The target is a transposase IS200-like domain-containing protein.

Target sequence: MPVNEKYIQDFAENEFMHIICKSVTGSLLFQNDHNKSYFLKKYAQYSFGYMDTYCYILIQNHVHLLVKCVSEHSLTLNLKSIGTDHLKTHQKKYLDKEISFSEALEFQMKDFFISYAMAFNKETSRSGSLFINPFRRIRIQNDLHLQQTIIYIHANAIKHGLCKNIEDVEWSSYKPLLSIKKTKLKREELMEYFGGRDNFIAMHKTQIDYFYLNSFEID

Starting nanobody, numbered sequentially along the chain: QVQLQESGGGLVQAGGSLRLSCTTSGFTVRFRPMSWFRQAPGEEREFVGEIYGNDDDTRYADSVKGRFTISRDNAKNTFYLQMNSLKTEDTAVYYCARRITFNRGSTSESDFDPWGQGTQVTVSS

Predicted starting complex, target first:
């Protein structure tokens, strides 16, 4: 059965990945805005030096991330700069060539999920696994696929009935990408894939209108 | 409209040097993997080299390693092929191209759009 292979793809240097992490049945990832802010803070810490972030949305029971993996050269330099006494086990194994680049990124993301889950479980007096394993990740093939994935991620709140207009979506990259405020998101490069800010807005509105109409008209 | 235009070709003696330019419009060269290809008379088009992202990571065909260098000038929206220690077998039409797929191991024509119209390099003995 190729279902796992279809949605569990290898990380590759300098390639875009669509990462999806979802809570176990009956659980939420976030009870409040503080949980969401904490999630983003820990994500930024764990992803630093591994991947650049282009797009995201936080939904009560799942998260979408669009990232680009760093080069193997950059990862090696970043890990060597930390110093041996501060490296995690999987980081040492990567430098010693005992695990692949894909495994190094996978294990780093797993450490992030564990870190968030432990803090969330402690705060909410919950126990057990919070995230479905394995998390889904899909390689982006080309420019068109990239554009479609970004719009899909931003439209996810409308698909789930959390808002009606893209301008109102919260805890997503849509508004930060359009703002003039500094961001860790790769705003300038992302806008180039859309042909500029105006095209970004226009393409989102076209696809959001389609999703909105079809979502509320589906039997 | 995305356009690429090569320039800087010409006649050069073996052992000499030449720098090709690829001027781009309609996109920012800084963010895109960009490649050089060449096609000698009667031969298939051959990958020469590619420059990646903001870290300027590069790779080259074995036939040109150590002799050719790809660089770019983001302010001029231009990237370059510096060719040193030229040989007669380097005689070809040189093309620049923008990568549109993310599989870095592939050099198929369908991985690139657009292509420049080419510039002739002739290396005499």
């Amino acid at each position: 059965m190729p279902v796992n292979e279809k949605y569990i793809q290898d990380f590759a240097e300098n390639e875009f990945m669509h990462i999806i992490c979802k809570s176990v049945t009956g659980s939420l990832l976030f009870q409040n805005d503080h949980n969401k802010s904490y999630f983003l803070k820990k994500y930024a810490q764990y992803s630093f030096g591994y991947m650049d972030t282009y797009c995201y949305i936080l939904i009560q029971n799942h998260v979408h991330l669009l990232v680009k993996c760093v080069s193997e050269h950059s990862l090696t330099l970043n890990l060597k700069s930390i110093g041996t006494d501060h490296l995690k086990t999987h980081q040492k194994k990567y430098l010693d060539k005992e695990i692949s680049f894909s495994e190094a990124l996978e294990f780093q993301m797993k450490d992030f999920f564990i870190s968030y889950a432990m803090a969330f479980n402690k705060e909410t007096s919950r126990s057990g696994s919070l995230f479905i394993n394995p998390f889904r990740r899909i390689r982006i093939q080309n420019d068109l696929h990239l554009q479609q994935t970004i719009i899909y991620i931003h439209a996810n709140a409308i698909k789930h009935g959390l808002c009606k207009n893209i301008e109102d979506v919260e805890w997503s990259s849509y508004k930060p990408l359009l703002s003039i405020k500094k961001t860790k998101l790769k705003r300038e490069e992302l806008m180039e894939y859309f042909g500029g800010r105006d095209n970004f807005i226009a393409m989102h509105k076209t696809q959001i209108d389609y999703f909105y109409l079809n979502s509320f008209e589906i039997d | 409209q995305v356009q690429l235009q090569e320039s800087g070709g010409g006649l050069v003696q073996a052992g000499g040097s030449l720098r090709l330019s690829c001027t781009t419009s309609g996109f920012t060269v800084r963010f895109r993997p960009m490649s050089w290809f060449r096609q000698a008379p009667g031969e298939e088009r051959e990958f020469v080299g590619e420059i990646y992202g903001n870290d300027d990571d590069t790779r080259y065909a074995d036939s040109v390693k150590g002799r050719f260098t790809i660089s770019r000038d983001n302010a001029k929206n231009t990237f370059y092929l510096q060719m040193n220690s030229l040989k007669t077998e380097d005689t070809a039409v040189y093309y620049c191209a923008r990568r549109i797929t993310f599989n870095r191991g592939s050099t198929s024509e369908s991985d690139f759009d657009p292509w420049g119209q080419g510039t002739q390099v002739t290396v005499s003995s």

Every structure and outcome described here reflects a model's prediction of the interface, and none is a laboratory measurement.

The first mutant, p.Phe27Asn + p.Phe102Ser + p.Asn103Arg, shows a large predicted loss against the starting design, the initial reference. In that design, Phe102 of CDR3 rests against target Phe16, Ile140, Gln141, Asn142, Leu146 and Tyr193, and its backbone hydrogen-bonds to that of Gln141. Binder Phe27 and Asn103 only graze the surface. The mutant cannot be placed reliably, plausibly because a small, polar serine cannot fill this partly hydrophobic site, although the mutations are not separated.

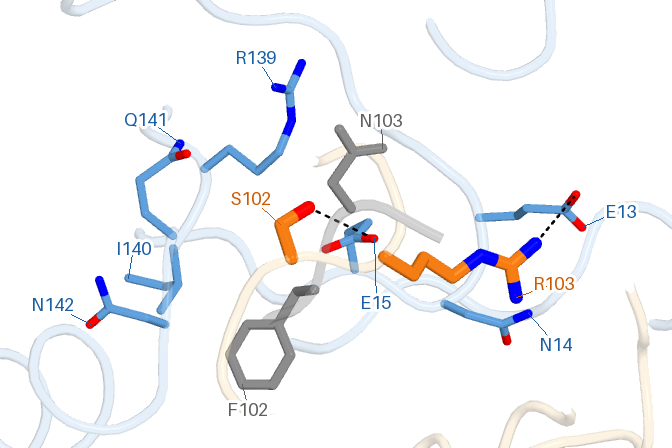
Mutations p.Phe102Ser + p.Asn103Arg near target Glu15 and Arg139 to Asn142, with old side chains gray, new ones orange and target residues blue. Each close-up shows one of several predicted models, with close polar atoms joined by dashes; some don't hold up in repeat predictions, and the text doesn't count them.

With p.Gly105Asp + p.Thr107Asn, predicted binding is improved. Neither CDR3 position touches the target consistently before or after, so the contacts do not explain the gain. Replacing a flexible glycine may restrain the loop. Both mutations enter the reference.

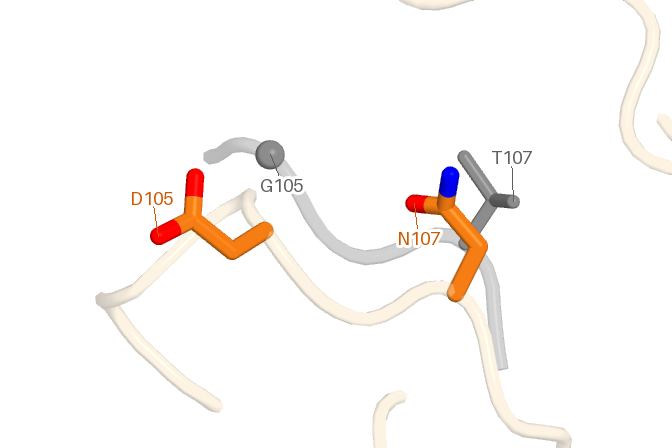
Mutations p.Gly105Asp + p.Thr107Asn, with no target residue near enough to draw.

The pair p.Phe31Tyr + p.Asp55Asn is predicted to be severely damaging. In the reference, Phe31 of CDR1 lies against the target's helical Glu188, Glu189 and Glu192, while Asp55 of CDR2 hydrogen-bonds to target Ser71 and Ser74. No dependable complex emerges for the mutant. The added hydroxyl may crowd the glutamates, or the neutral amide may accept the serines' hydrogen bonds less well than a carboxylate.

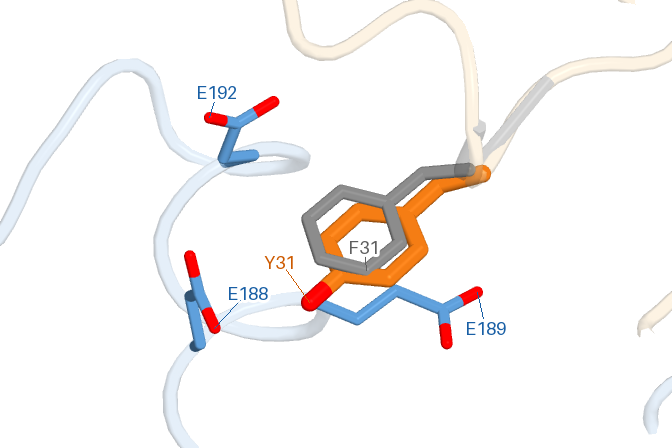
Mutation p.Phe31Tyr superimposed on the earlier pose, beside target Glu188, Glu189 and Glu192.

Introducing p.Asp57Gln + p.Thr101Asn gives a predicted gain. Asp57 of CDR2 holds a negative charge close to target Glu13, whereas the neutral Gln57 leans on target His73, and binder Tyr52 acquires a hydrogen bond to Glu13. CDR3 position 101 stays peripheral with either residue. Relief of charge repulsion is a reasonable explanation, though neither mutation is tested alone. Both are carried forward.

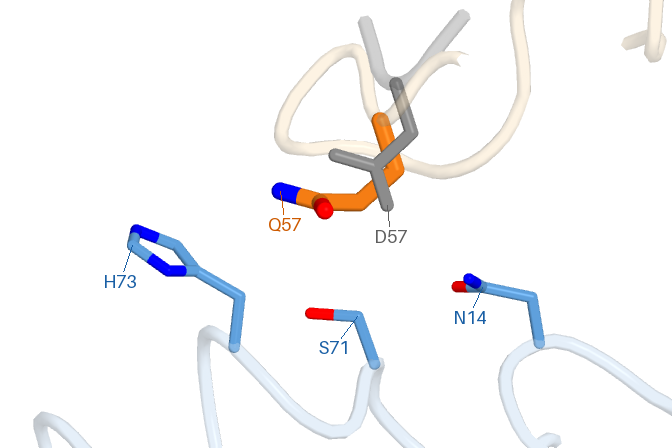
Mutation p.Asp57Gln with target Asn14, Ser71 and His73.

For p.Phe27Asn + p.Gln57Tyr + p.Phe102Met, predicted binding is greatly reduced. Binder Met102 retains the phenylalanine's partners and backbone hydrogen bond, Tyr57 reaches target Ser71 as well as His73, and Asn27 still brushes target Glu192. Elsewhere, binder Arg30 gains a salt bridge to Glu192, but Thr28 and Tyr52 lose their hydrogen bonds to the target, and binder Asp105 approaches the like-charged target Glu15. These shifts may contribute, and a flexible methionine may fill the site less well than a flat ring.

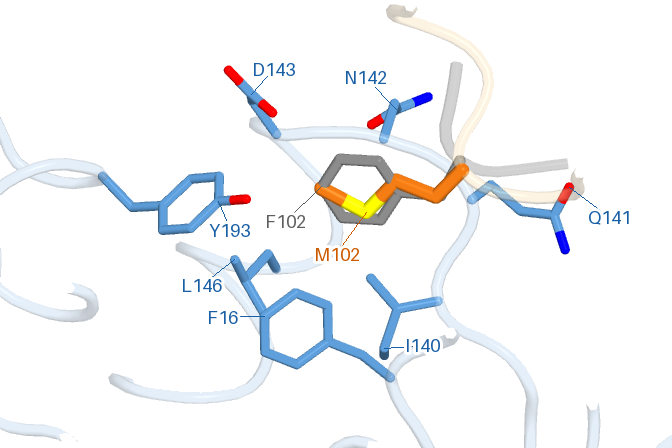
Mutation p.Phe102Met among target Phe16, Ile140 to Asp143, Leu146 and Tyr193.

The mutant p.Thr28His + p.Asn101Tyr incurs a large predicted loss. Thr28 of CDR1 hydrogen-bonds to target Glu192 through both backbone and hydroxyl; histidine keeps the backbone bond, but its ring merely rests on the glutamate. Binder Tyr101 remains marginal, and Arg104 loses its hydrogen bond to the backbone of target Glu13. Extra bulk appears to be a poor exchange for these polar interactions.

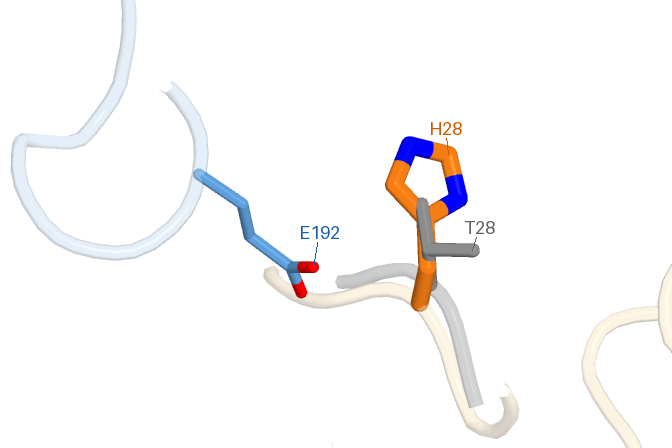
Mutation p.Thr28His beside target Glu192.

Combining p.Asn103Val + p.Arg104Gly is predicted to be highly damaging. In the reference CDR3, Asn103 skims target Glu15, Arg139 and Gln141, and Arg104 donates its hydrogen bond to the target backbone at Glu13. Glycine has no side chain to make that bond and may also loosen the loop, which could explain why the mutant finds no convincing position.

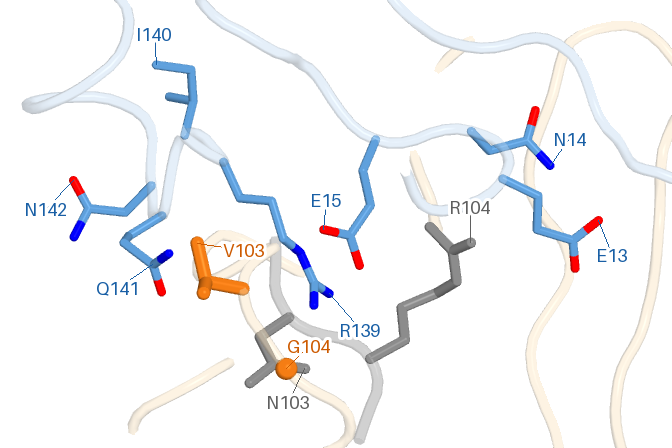
Mutations p.Asn103Val + p.Arg104Gly overlaid on the earlier pose, near target Glu13, Glu15, Arg139 and Gln141.

With p.Phe27Leu + p.Asp55Arg, predicted binding is sharply reduced. Phe27 of CDR1 has little direct contact to lose, whereas binder Asp55 accepts a hydrogen bond from target Ser71. Arginine replaces this short acceptor with a long, positive donor that probably suits the site poorly. The mutant's placement is too uncertain to confirm this.

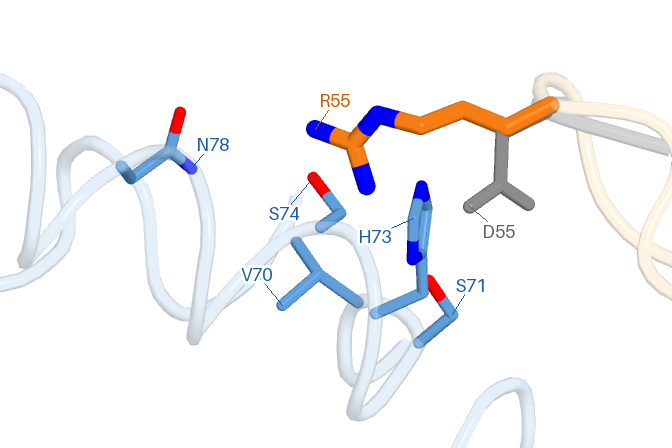
Mutation p.Asp55Arg superimposed on the earlier pose, near target Ser71, His73 and Ser74.

The CDR3 mutant p.Asn101Thr + p.Asn103Phe + p.Arg104Thr brings a large predicted loss and has no well-defined binding mode. Binder position 101 simply reverts to its starting residue, while 103 receives a bulky ring beside polar target residues. Threonine at 104 is probably too short to reach the backbone of target Glu13. Both replacements of Arg104 thus accompany losses, but each also alters position 103.

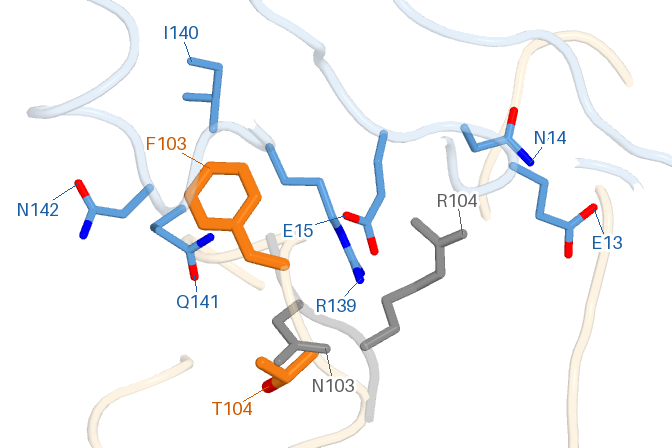
Mutations p.Asn103Phe + p.Arg104Thr overlaid on the earlier pose, near target Glu13 to Glu15 and Arg139 to Asn142.

Pairing p.Phe31Tyr + p.Asn101Thr is predicted to be strongly damaging, and no reliable complex is obtained. Binder Asn101 hardly meets target Gln141, whereas Phe31 lies along the target's acidic helix. This second loss involving Tyr31 suggests that the site accommodates a hydroxyl poorly, although the reversion at 101 could also matter.

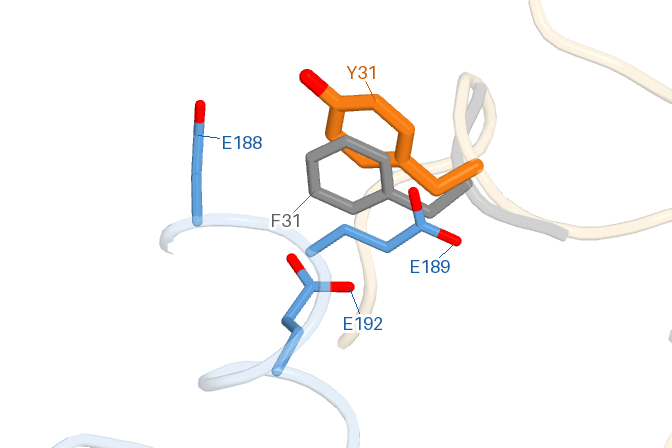
Mutation p.Phe31Tyr laid onto the earlier pose, with target Glu188, Glu189 and Glu192.

The combination p.Met34Asn + p.Asn103Thr + p.Ser108Gly is predicted to be advantageous. Where binder Asn103 makes only glancing contact, Thr103 settles against target Arg139 and Gln141 and forms a backbone hydrogen bond to Arg139. Binder Phe31 adds a backbone hydrogen bond to target Tyr193, and Tyr52 presses against target Glu13, although binder Asp105 comes near target Glu15. Threonine favors extended backbones, which may suit the target strand at Arg139. Binder positions 34 (CDR1) and 108 (CDR3) make no lasting contact but could affect loop shape. All three mutations join the reference.

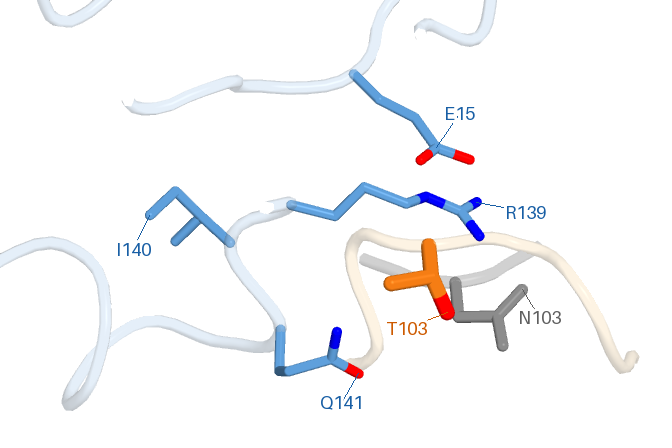
Mutation p.Asn103Thr with target Glu15, Arg139, Ile140 and Gln141.

For p.Arg32Trp + p.Phe102Pro, the result is a large predicted loss. Arg32 of CDR1 forms a salt bridge with target Asp143 and lies against target Tyr193, and tryptophan cannot supply its charge. Proline at binder position 102 removes both the aromatic ring and the backbone NH, and may disturb pairing with target Gln141. Either mutation could account for the lack of a credible complex.

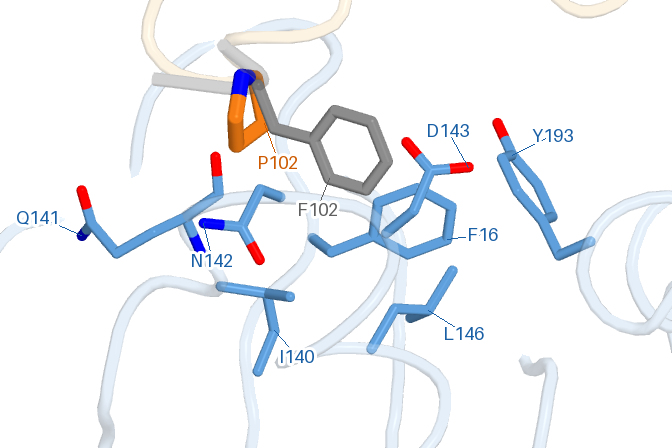
Mutation p.Phe102Pro superimposed on the earlier pose, among target Phe16, Gln141, Leu146 and Tyr193.

In p.Phe31Lys + p.Phe102Trp, predicted binding is greatly reduced, and the nanobody's position is uncertain. Lysine might seem to complement the target glutamates around binder position 31, but it gives up the broad ring that rests on them. Tryptophan keeps position 102 aromatic, yet may be too large for the site lined by target Phe16, Leu146 and Tyr193.

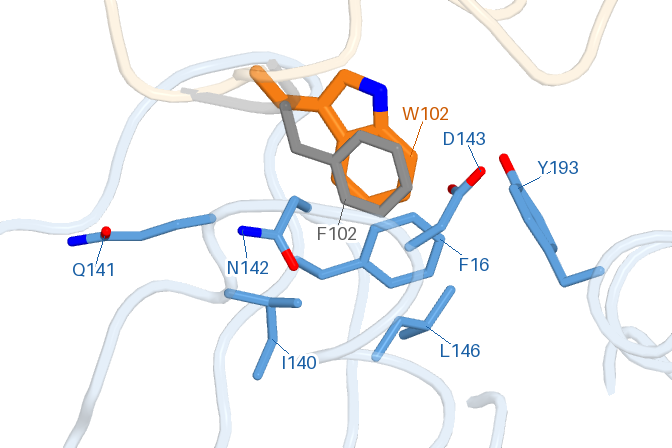
Mutation p.Phe102Trp with target Phe16, Ile140 to Asp143, Leu146 and Tyr193.

The mutant p.Arg30Tyr + p.Gln57Asp is predicted to be severely damaging. In the reference, Arg30 of CDR1 forms a salt bridge with target Glu188 and Gln57 contacts target His73. The mutant docks differently: Tyr30 hydrogen-bonds to target Gln141 and touches His145, while Asp57 pairs with target Lys22. Removing a positive charge and restoring a negative one probably disfavors the original orientation on this acidic surface.

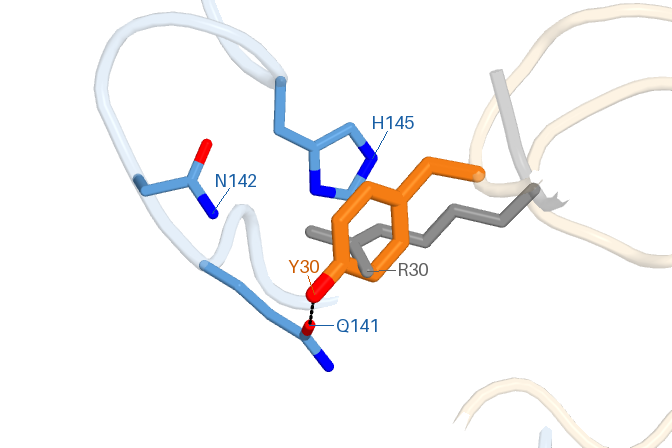
Mutation p.Arg30Tyr near target Gln141, Asn142 and His145, with the old binder laid onto the new pose.

Introducing p.Tyr52Ser + p.Thr103Val + p.Asp105Tyr produces a large predicted loss, with no trustworthy placement. Serine is probably too small to reproduce the contacts of CDR2 Tyr52 with target Glu13 and Asn14. Valine keeps the branching of binder Thr103 but lacks its hydroxyl. Tyrosine at 105 removes a like charge near target Glu15, but also the salt bridge that Asp105 makes with target Arg139 in the reference. Their individual costs are unresolved.

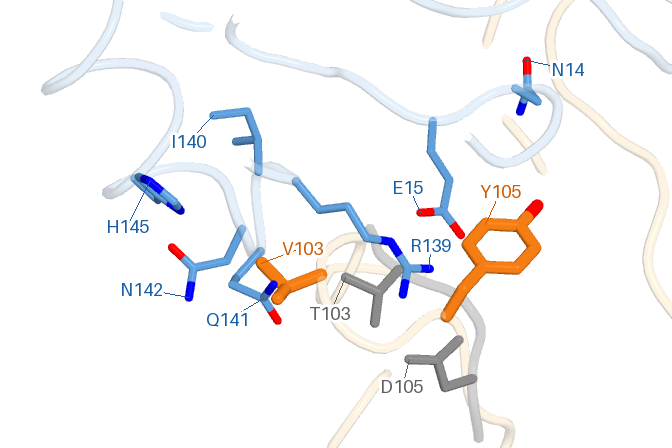
Mutations p.Thr103Val + p.Asp105Tyr overlaid on the earlier pose, near target Glu15, Arg139 and Gln141.

The best design overall carries p.Met34Asn + p.Asp57Gln + p.Thr101Asn + p.Asn103Thr + p.Gly105Asp + p.Thr107Asn + p.Ser108Gly. It shows a large predicted gain over the start, and its interface is modelled with confidence.

Final sequence: QVQLQESGGGLVQAGGSLRLSCTTSGFTVRFRPNSWFRQAPGEEREFVGEIYGNDDQTRYADSVKGRFTISRDNAKNTFYLQMNSLKTEDTAVYYCARRINFTRDSNGESDFDPWGQGTQVTVSS

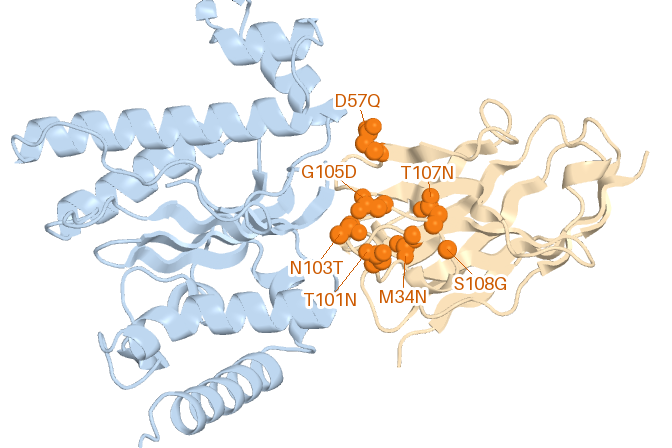
The final complex, with the target pale blue, the binder pale orange and side chains that differ from the start as orange spheres.

The predictions favor a binder that combines aromatic packing with polar contacts suited to a largely acidic surface, though each preference is inferred from combined mutations. In CDR3, they favor phenylalanine at 102 against target Phe16, Ile140, Leu146 and Tyr193, with its backbone paired to Gln141. Beside it belong a small, polar Thr103 and an acidic Asp105, both engaging target Arg139, and a long donor, Arg104, reaching the backbone of target Glu13.

In CDR1, the preferred features are the Thr28 hydroxyl for target Glu192, an unsubstituted Phe31 ring on the acidic helix, and positive Arg30 and Arg32 for target Glu188 and Asp143. In CDR2, they are Tyr52 for target Glu13 and Asn14, a short acceptor at 55 for target Ser71, and neutral Gln57 against target His73. The predictions argue against an acid at binder position 57, replacing either interface phenylalanine even with another aromatic, removing the contacting arginines, and trading short hydrogen-bonding side chains for bulk.